# Antibody variants against a SnoaL-like domain-containing protein

The target is a SnoaL-like domain-containing protein: MTMTGLDAWYGYMKSHDLGALRELLHPDAVFESPVVHTPQRGRDITFKYLASAEKVLGGPGFKYVGEWRNATGAVLEFENEIDGIKLNGVDIITFDDSGLITHFKVMVRPLKAINLLHRLMGEQLAAMSKPS

The starting antibody Fv, numbered sequentially along each chain, is: VH: QVQLVQSGAEVKKPGSSVKVSCKASGGDFGNYFIHWVRQAPGQGLEWMGIILVVYGATYYNQRFKGRVTITADESTSTAYMELSSLRSEDTAVYYCARADLSSPHPDVLDVWGQGTLVTVSS VL: DIVMTQTPLSLSVTPGQPASISCRSSQSLVDSNGKIYLHWYLQKPGQSPQLLIYEGSNRFSGVPDRFSGSGSGTDFTLKISRVEAEDVGVYYCMQAWTKPDTFGQGTKLEIK

Folding the sequences together gives this model.
């Protein structure tokens, strides 16, 4: 379960294929952002957050630097640098028995990085009703 | 069964400001886009601006930029629109309307407030 | 800003007869996936606007099937197959393609 779902996640991270991203998500997937406390419930909103995060974080500076897993999920540590601000965070991903993502939680450090992501993610999510 | 209830009618003098409230009930207010749209007497609809509540991200129609401020308070599920330096041509009914970020159709205004008449007269 | 042009601006219709309202945008409202960023609203006398048709052709919940939307690109049409008394009001098209959102001028529908 974790191996199948995690392999599919890494496949998405290489391909950047938004169709593949959508197919990874359980219909009841939950997204928890590093900047907003309230969990975001449902596949559509989870997809919007992850697709937006791809645009904000998905530049050439992004890299995974650690991985911890168990039978139901994984923690993937990442690093990046955006607008001269270094950031470090974790993707905490839970899979169901079929390998679909049921929870995706992101935590980030330091405070400057959290503030940058708050602004950039807000701009990206608001742009869903206008071309960027 | 999402509802938007706006504050009552106001009479204002030129040069003053007005702040209209829009209280949401039902649903997840944080995920709302709240749009503000006005309608001068006998005229059509004019889009003023938008806020994505949970992020506080705003966009203003440049016709009003500098005079319009849109805010939201998640603890009371209330959005606000403030229009400053009022002129007689700002006399209008002001509507709030919501779209839902969590919907497949996040640009669709499917719930509207009842409207707030603001009259600017000397 | 995208200019939205409605025709006609006023309609007077005998009950039971069809009505057709045209909306033209100054640029395309369709994305590469075929999603249409054109919506129709009805404002009945003394009421707030209400959603009627979204994304060009989809009826909102509770909207009778005598209402239909069609079109793509820059040209859109709202049709009422048989006008009823409760259909009176002002019909607005709105684009959500780019900010600021813009409305057509409105089409006032009256019963003859």
């Amino acid at each position: 379960m974790t191996m199948t779902g995690l392999d599919a996640w890494y496949g998405y991270m290489k391909s950047h294929d938004l169709g593949a991203l959508r197919e990874l998500l359980h219909p009841d997937a939950v997204f928890e952002s590093p900047v907003v406390h309230t969990p975001q419930r449902g596949r559509d909103i989870t997809f919007k957050y992850l697709a937006s995060a791809e645009k904000v974080l998905g530049g050439p500076g992004f890299k995974y630097v650690g991985e911890w897993r168990n039978a139901t999920g994984a923690v993937l540590e990442f690093e990046n640098e955006i607008d001269g601000i270094k950031l470090n965070g974790v993707d905490i991903i839970t899979f169901d028995d079929s390998g679909l993502i049921t929870h995706f939680k992101v935590m980030v450090r330091p405070l400057k990085a959290i503030n940058l992501l708050h602004r950039l993610m807000g701009e990206q999510l608001a742009a869903m009703s206008k071309p960027s | 069964q999402v509802q938007l209830v706006q504050s009552g009618a106001e009479v204002k003098k030129p040069g003053s400001s007005v702040k209209v409230s829009c209280k949401a009930s039902g649903g997840d207010f944080g995920n709302y886009f709240i749009h503000w749209v006005r309608q001068a007497p006998g005229q059509g609809l004019e889009w003023m601006g938008i806020i994505l509540v949970v992020y506080g991200a705003t966009y203003y129609n440049q016709r009003f930029k500098g005079r319009v401020t849109i805010t939201a308070d998640e603890s009371t599920s209330t959005a606000y629109m403030e229009l400053s330096s009022l002129r007689s041509e700002d006399t209008a009914v002001y509507y709030c309307a919501r779209a839902d970020l969590s919907s497949p159709h996040p640009d669709v205004l499917d719930v509207w407030g009842q409207g707030t008449l603001v009259t600017v007269s000397s | 800003d995208i200019v939205m042009t409605q025709t006609p601006l006023s309609l007077s219709v005998t009950p039971g007869q069809p009505a057709s309202i045209s909306c033209r945008s100054s640029q395309s409202l369709v994305d590469s996936n075929g999603k249409i960023y054109l919506h129709w609203y009805l404002q009945k006398p003394g009421q707030s606007p209400q959603l009627l048709i979204y994304e060009g052709s989809n009826r909102f919940s509770g909207v009778p099937d005598r209402f239909s939307g069609s079109g793509s690109g820059t040209d859109f049409t709202l049709k009422i197959s048989r006008v009823e008394a409760e259909d009176v009001g002002v019909y607005y098209c709105m684009q959500a393609w780019t900010k600021p959102d813009t409305f057509g001028q409105g089409t006032k529908l009256e019963i003859k």

All structures and outcomes here are computed predictions, and none has been confirmed by experiment.

## The CDR-H3 loop

In round 1, heavy-chain S102A leaves the predicted hold on the target about the same as that of the parent, meaning the best design so far. Serine rests against target I45, while alanine only grazes I45 and K48. The hydroxyl therefore seems dispensable. A mutation is carried forward only if it improves on the parent, so serine stays.

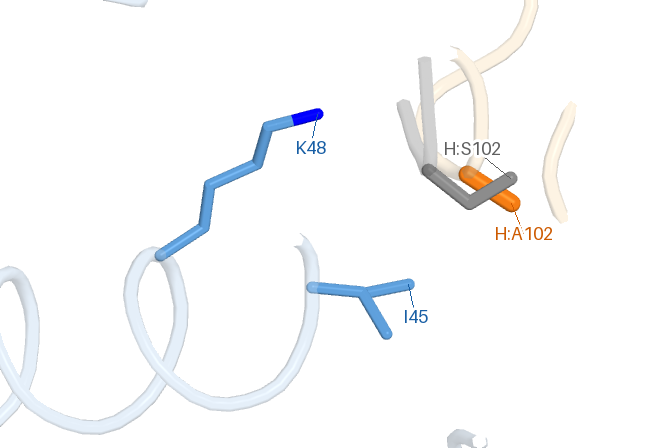
Heavy-chain S102A beside target I45 and K48, with the old side chain in gray, the new one in orange and target residues in blue. These views use one predicted model apiece and draw its polar contacts as dashes; the text follows the consensus of the predictions, so the two can differ.

After heavy-chain S103Y in round 2, the predicted affinity is far lower. S103 forms a backbone hydrogen bond with target K48, and the tyrosine variant cannot be placed reliably on the target. Tyrosine has the same backbone atoms, but its large ring may keep the loop from settling where that bond can form.

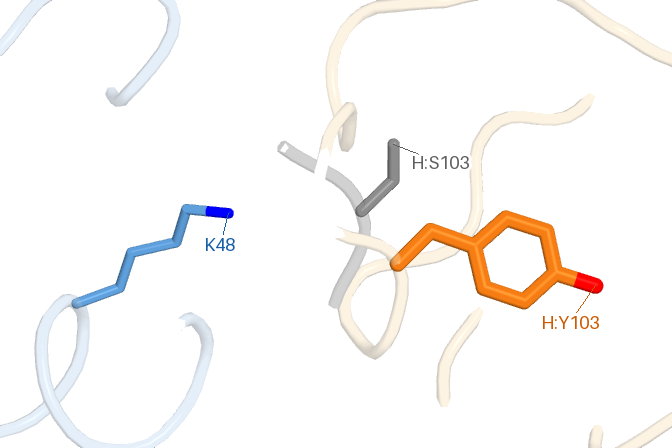
Heavy-chain S103Y beside target K48.

Round 3 tests heavy-chain D107E, and modelled affinity decreases relative to the parent. Aspartate lies against target S129, whereas the position of glutamate is uncertain. Both carry a negative charge, so the likely difficulty is the extra methylene, which pushes the carboxylate farther out.

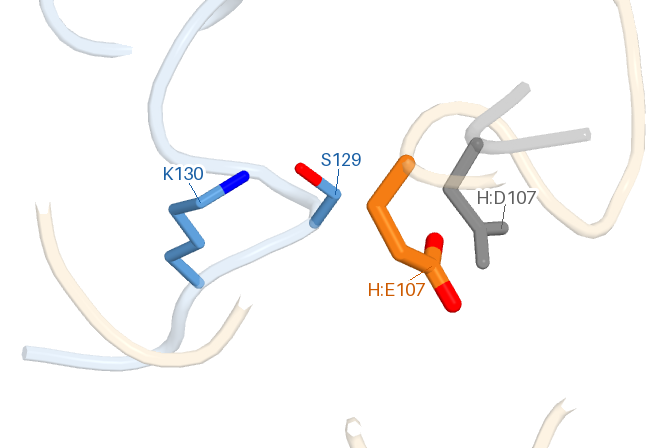
Heavy-chain D107E with target S129 and K130.

## CDR-H1, CDR-L3 and their neighbouring loops

Compared with the parent, the round 4 binder carrying heavy-chain G30S + light-chain T98E shows a probable loss of predicted affinity. Heavy-chain position 30 has no stable target contact before or after, and light-chain position 98 gives up a faint touch on target K130. Elsewhere, light-chain Y37 gains contact with K130, while heavy-chain N31 loses its hydrogen bond to target Q40. Replacing a flexible glycine might shift the adjacent asparagine, but the effects of the two mutations cannot be separated.

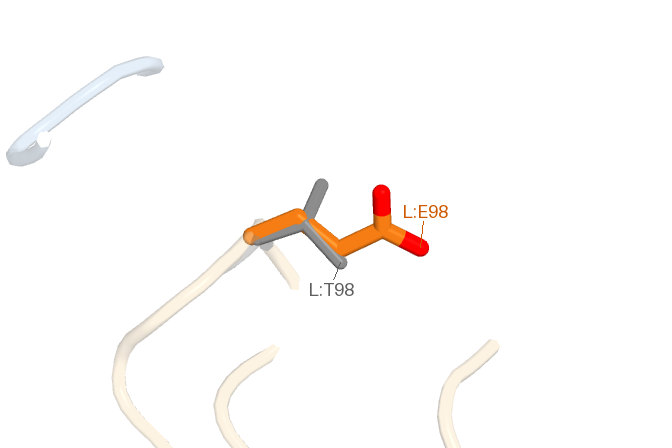
Light-chain T98E, with the old binder laid onto the new pose and no target residue near enough to draw.

What heavy-chain P104L produces in round 5 is much weaker predicted binding. Proline only brushes target D44 and K48, yet with leucine no dependable arrangement of the complex emerges. Because proline restricts the backbone, it may serve to shape CDR-H3, where heavy-chain L101 and S103 both make backbone hydrogen bonds with K48.

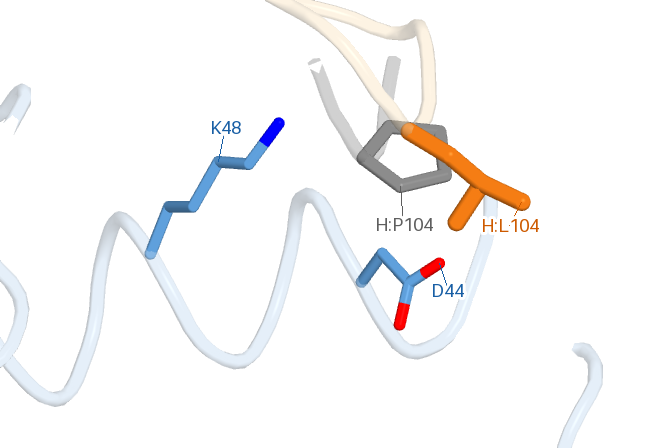
Heavy-chain P104L with target D44 and K48.

In round 6, light-chain A96Y leaves the modelled hold on the target looser than the parent's. Alanine makes glancing contact with target S129, and the tyrosine variant has no trustworthy placement. A site that accommodates a methyl group may lack room for an aromatic ring.

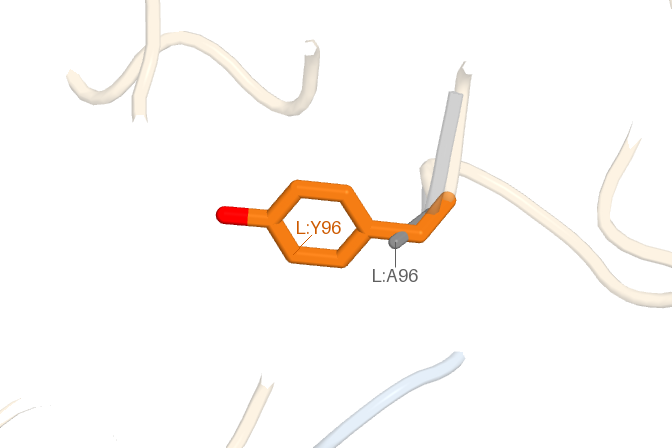
Light-chain A96Y, with the variant laid onto the parent's pose and no target residue near enough to draw.

After heavy-chain F33N + Y59E in round 7, the expected affinity is far lower. In the parent, F33 presses on target A126, while Y59 has no lasting target contact. The variant's contacts cannot be assigned with confidence. Exchanging two aromatic rings for polar groups could cost both packing against the target helix and support within the antibody, and either mutation might be responsible.

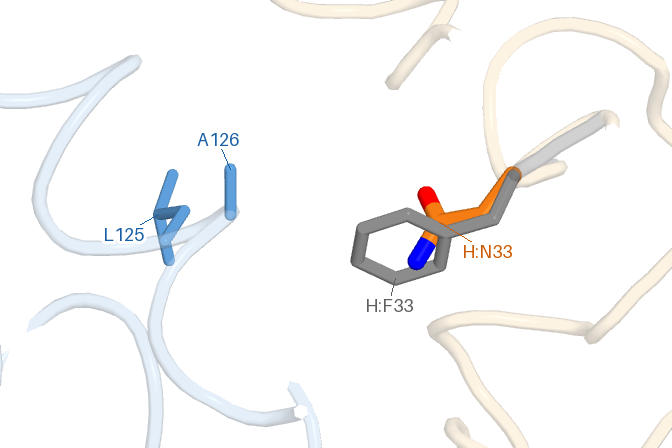
Heavy-chain F33N, with the variant laid onto the parent's pose, beside target L125 and A126.

Round 8 combines heavy-chain N31A + Y55M, and computed affinity decreases. N31 hydrogen-bonds to target Q40, and Y55 sits in a largely hydrophobic pocket formed by target V35, V36, Y49, H118, M121, G122 and L125. How the variant sits is unclear. Alanine cannot make the side-chain hydrogen bond, and flexible methionine may fill the pocket less well than a flat ring, although this round isolates neither effect.

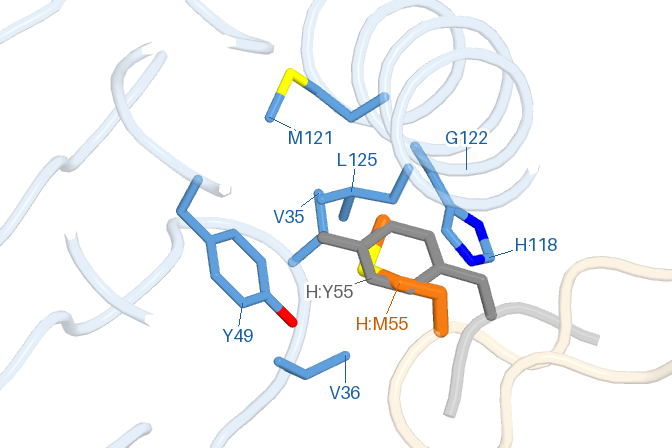
Heavy-chain Y55M among target V35, V36, Y49, H118, M121, G122 and L125.

Compared with the parent, the round 9 binder carrying heavy-chain Y32D shows a large loss of predicted affinity. Y32 has no persistent contact with the target, and the variant gives no reliable complex, so contacts do not explain the result. The ring may support the loop that presents heavy-chain N31 and F33.

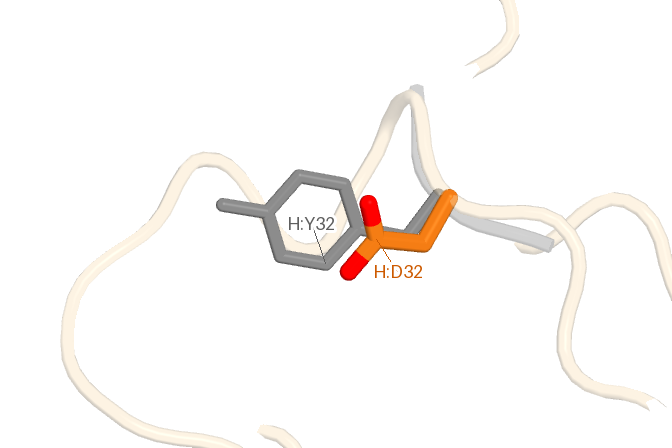
Heavy-chain Y32D, with no target residue near enough to draw.

In round 10, heavy-chain F33I + S102W produces much weaker modelled binding. The parent's residues meet target A126 and I45 respectively, but their replacements cannot be located with any certainty. Tryptophan may crowd a site that accepts serine or alanine, and branched isoleucine may be a poor substitute for a flat ring. Either or both could matter. The starting design is still the parent.

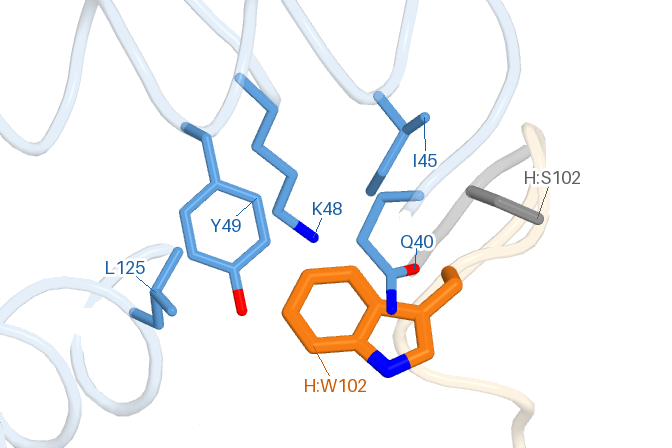
Heavy-chain S102W with target Q40, I45, K48, Y49 and L125.

## CDR-H2 and CDR-H3 along the target helix

In round 11, heavy-chain Y55F leaves the predicted hold on the target tighter. Phenylalanine touches the same target residues as tyrosine: V35, V36, Y49, H118, M121, G122 and L125. The contacts alone therefore do not account for the gain. A plausible reason is that burying a hydroxyl strips it of water, a cost that phenylalanine avoids while keeping the ring. This variant becomes the parent.

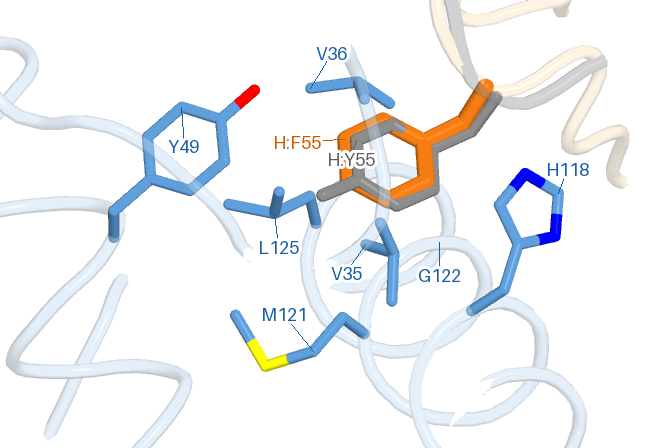
Heavy-chain Y55F among target V35, V36, Y49, H118, M121, G122 and L125.

After heavy-chain A57V in round 12, the computed affinity is higher. Alanine reaches only target G122, whereas valine spans G122 and A126, one helical turn apart. These small residues probably leave a shallow hollow that valine fills more fully. Relative to the parent, heavy-chain L52, L101 and S102 also pick up contacts with target A126, M128 and I45 respectively. A57V is carried forward alongside Y55F.

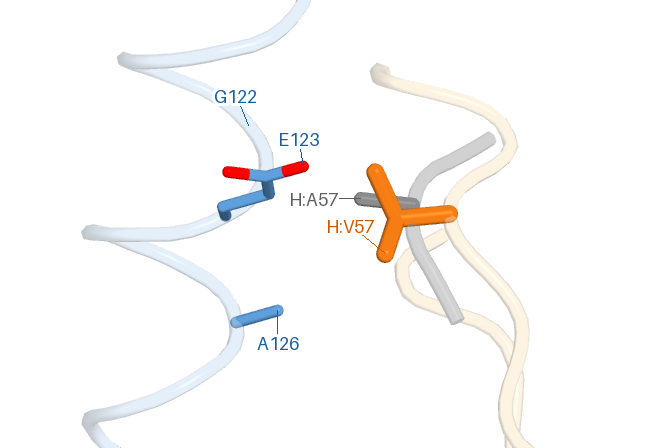
Heavy-chain A57V with target G122, E123 and A126.

Round 13 tests heavy-chain F55Y + D107N, and predicted affinity decreases relative to the parent. The ring at 55 keeps its pocket contacts, and asparagine lies against target S129 as aspartate does. Target K130, however, loses both its packing with light-chain K99 and its salt bridge with light-chain D101. Round 11 suggests that restoring the hydroxyl contributes to the decline, while the share due to D107N is unknown. The pair is not kept.

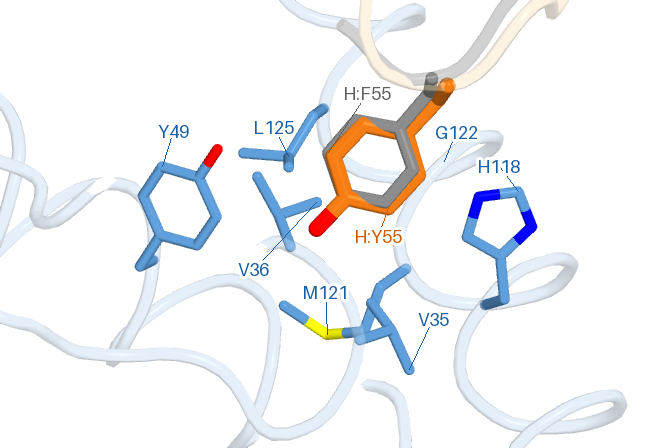
Heavy-chain F55Y among target V35, V36, Y49, H118, M121, G122 and L125.

Compared with the parent, the round 14 binder carrying heavy-chain V54A + D107N shows a gain in modelled affinity. Alanine retains valine's contact with target V36 and adds a backbone hydrogen bond to target H118, perhaps because a smaller side chain lets the loop approach. N107 now hydrogen-bonds to the backbone of target S129, and its amide can act as a donor where a carboxylate cannot. Heavy-chain V57 trades target A126 for E123, and heavy-chain L101 and P106 lose contact with target M128.

Neither mutation can take sole credit, especially as N107 lacks this hydrogen bond in round 13. Both pass into the new parent.

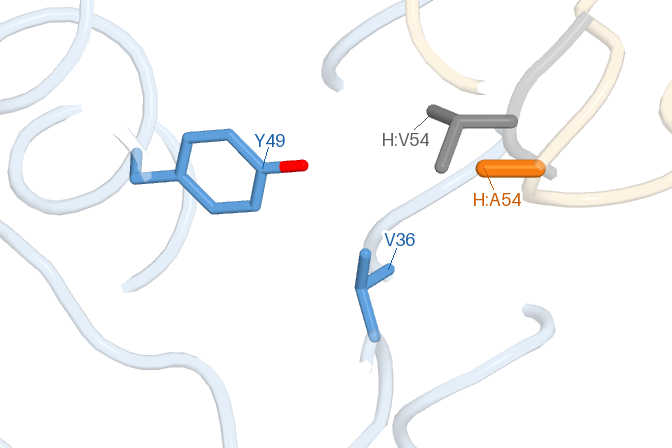
Heavy-chain V54A with target V36 and Y49.

## CDR-L1 and CDR-H1

What light-chain Y37F produces in round 15 is essentially unaltered predicted binding. Either ring rests on target P131, which suggests that the aromatic surface makes the contact and the hydroxyl matters little. The same chemical change helps at heavy-chain position 55, so its value appears to depend on the surroundings. The parent keeps tyrosine.

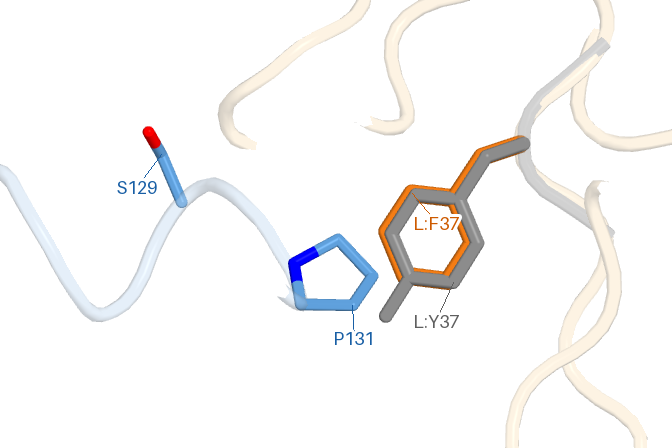
Light-chain Y37F with target S129 and P131.

In round 16, heavy-chain F33L leaves the computed hold on the target far looser. Phenylalanine covers target A126 and S129, while leucine reaches only A126. The hydrogen bonds from heavy-chain A54 to target H118 and from heavy-chain N107 to S129 disappear, as does the contact of heavy-chain P106 with S129. Light-chain T98 gains a contact with target K130. Since leucine is also hydrophobic, the ring's size and shape seem to be what keeps the neighbouring loops seated. F33 stays.

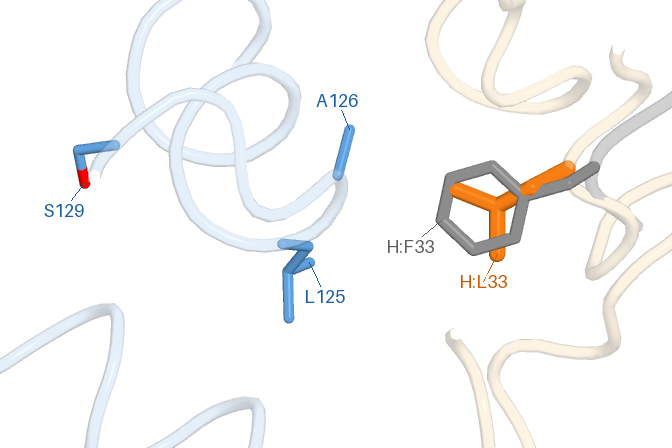
Heavy-chain F33L with target L125, A126 and S129.

After heavy-chain N31G in round 17, the expected affinity is about the same. Glycine gives up the hydrogen bond to target Q40 and makes no stable contact in its place, and heavy-chain V57 loses its contact with target E123. The Q40 bond may be worth little because water can satisfy both partners. The parent is unchanged.

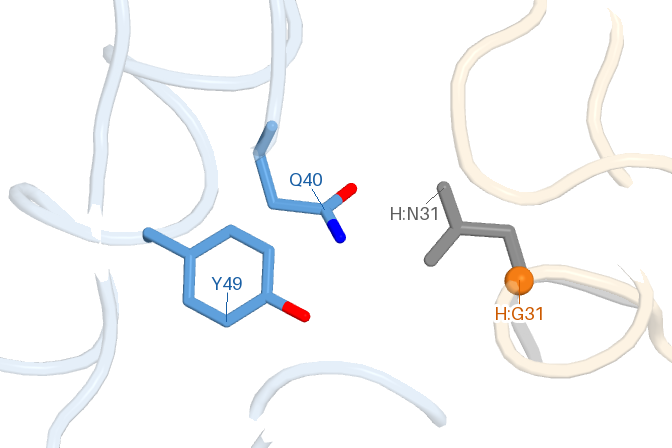
Heavy-chain N31G with target Q40 and Y49.

## The interface as a whole

The best design carries heavy-chain V54A + Y55F + A57V + D107N and is predicted to bind far more tightly than the start.

Its sequence is: VH: QVQLVQSGAEVKKPGSSVKVSCKASGGDFGNYFIHWVRQAPGQGLEWMGIILVAFGVTYYNQRFKGRVTITADESTSTAYMELSSLRSEDTAVYYCARADLSSPHPNVLDVWGQGTLVTVSS VL: DIVMTQTPLSLSVTPGQPASISCRSSQSLVDSNGKIYLHWYLQKPGQSPQLLIYEGSNRFSGVPDRFSGSGSGTDFTLKISRVEAEDVGVYYCMQAWTKPDTFGQGTKLEIK

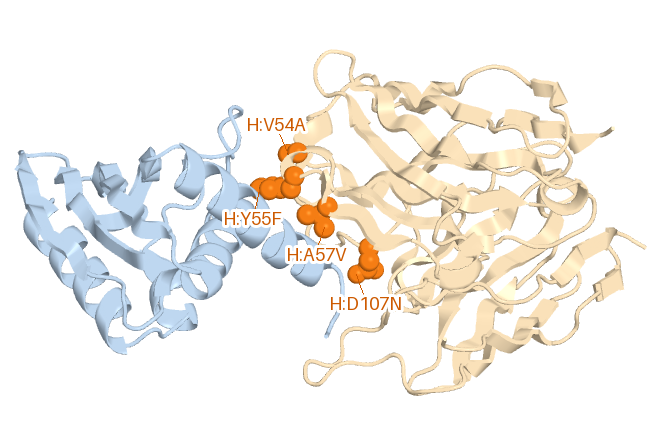
The whole final complex, with the target in pale blue, the binder in pale orange and side chains that differ from the start as orange spheres.

The predictions favor a binder that fits closely along the target helix from H118 to S129. Phenylalanine is preferred at two heavy-chain positions: 55, in the hydrophobic pocket, and 33, against target A126 and S129. Around them, heavy-chain L52 and V57 supply aliphatic packing. A small alanine at heavy-chain 54 and a neutral amide at 107 are favored as a pair, each making a hydrogen bond to the helix.

Near target I45 and K48, the predictions favor keeping heavy-chain L101, small residues at 102 and 103, and proline at 104. On the light chain, the aromatic Y37 and W97 meet target P131, while A96, K99 and D101 engage target K130 through a backbone hydrogen bond, packing and a salt bridge respectively. The roles of heavy-chain L52 and L101 and light-chain W97, K99 and D101 rest on modelled contacts alone.

The predictions argue against bulky rings at heavy-chain 103 and light-chain 96, and possibly at heavy-chain 102. On the heavy chain they also disfavor a ring hydroxyl at 55, a longer acid at 107 and loss of the ring at 33. Heavy-chain N31 can give up its hydrogen bond at little predicted cost, whereas Y32 and P104 are best retained even though they make little or no contact with the target.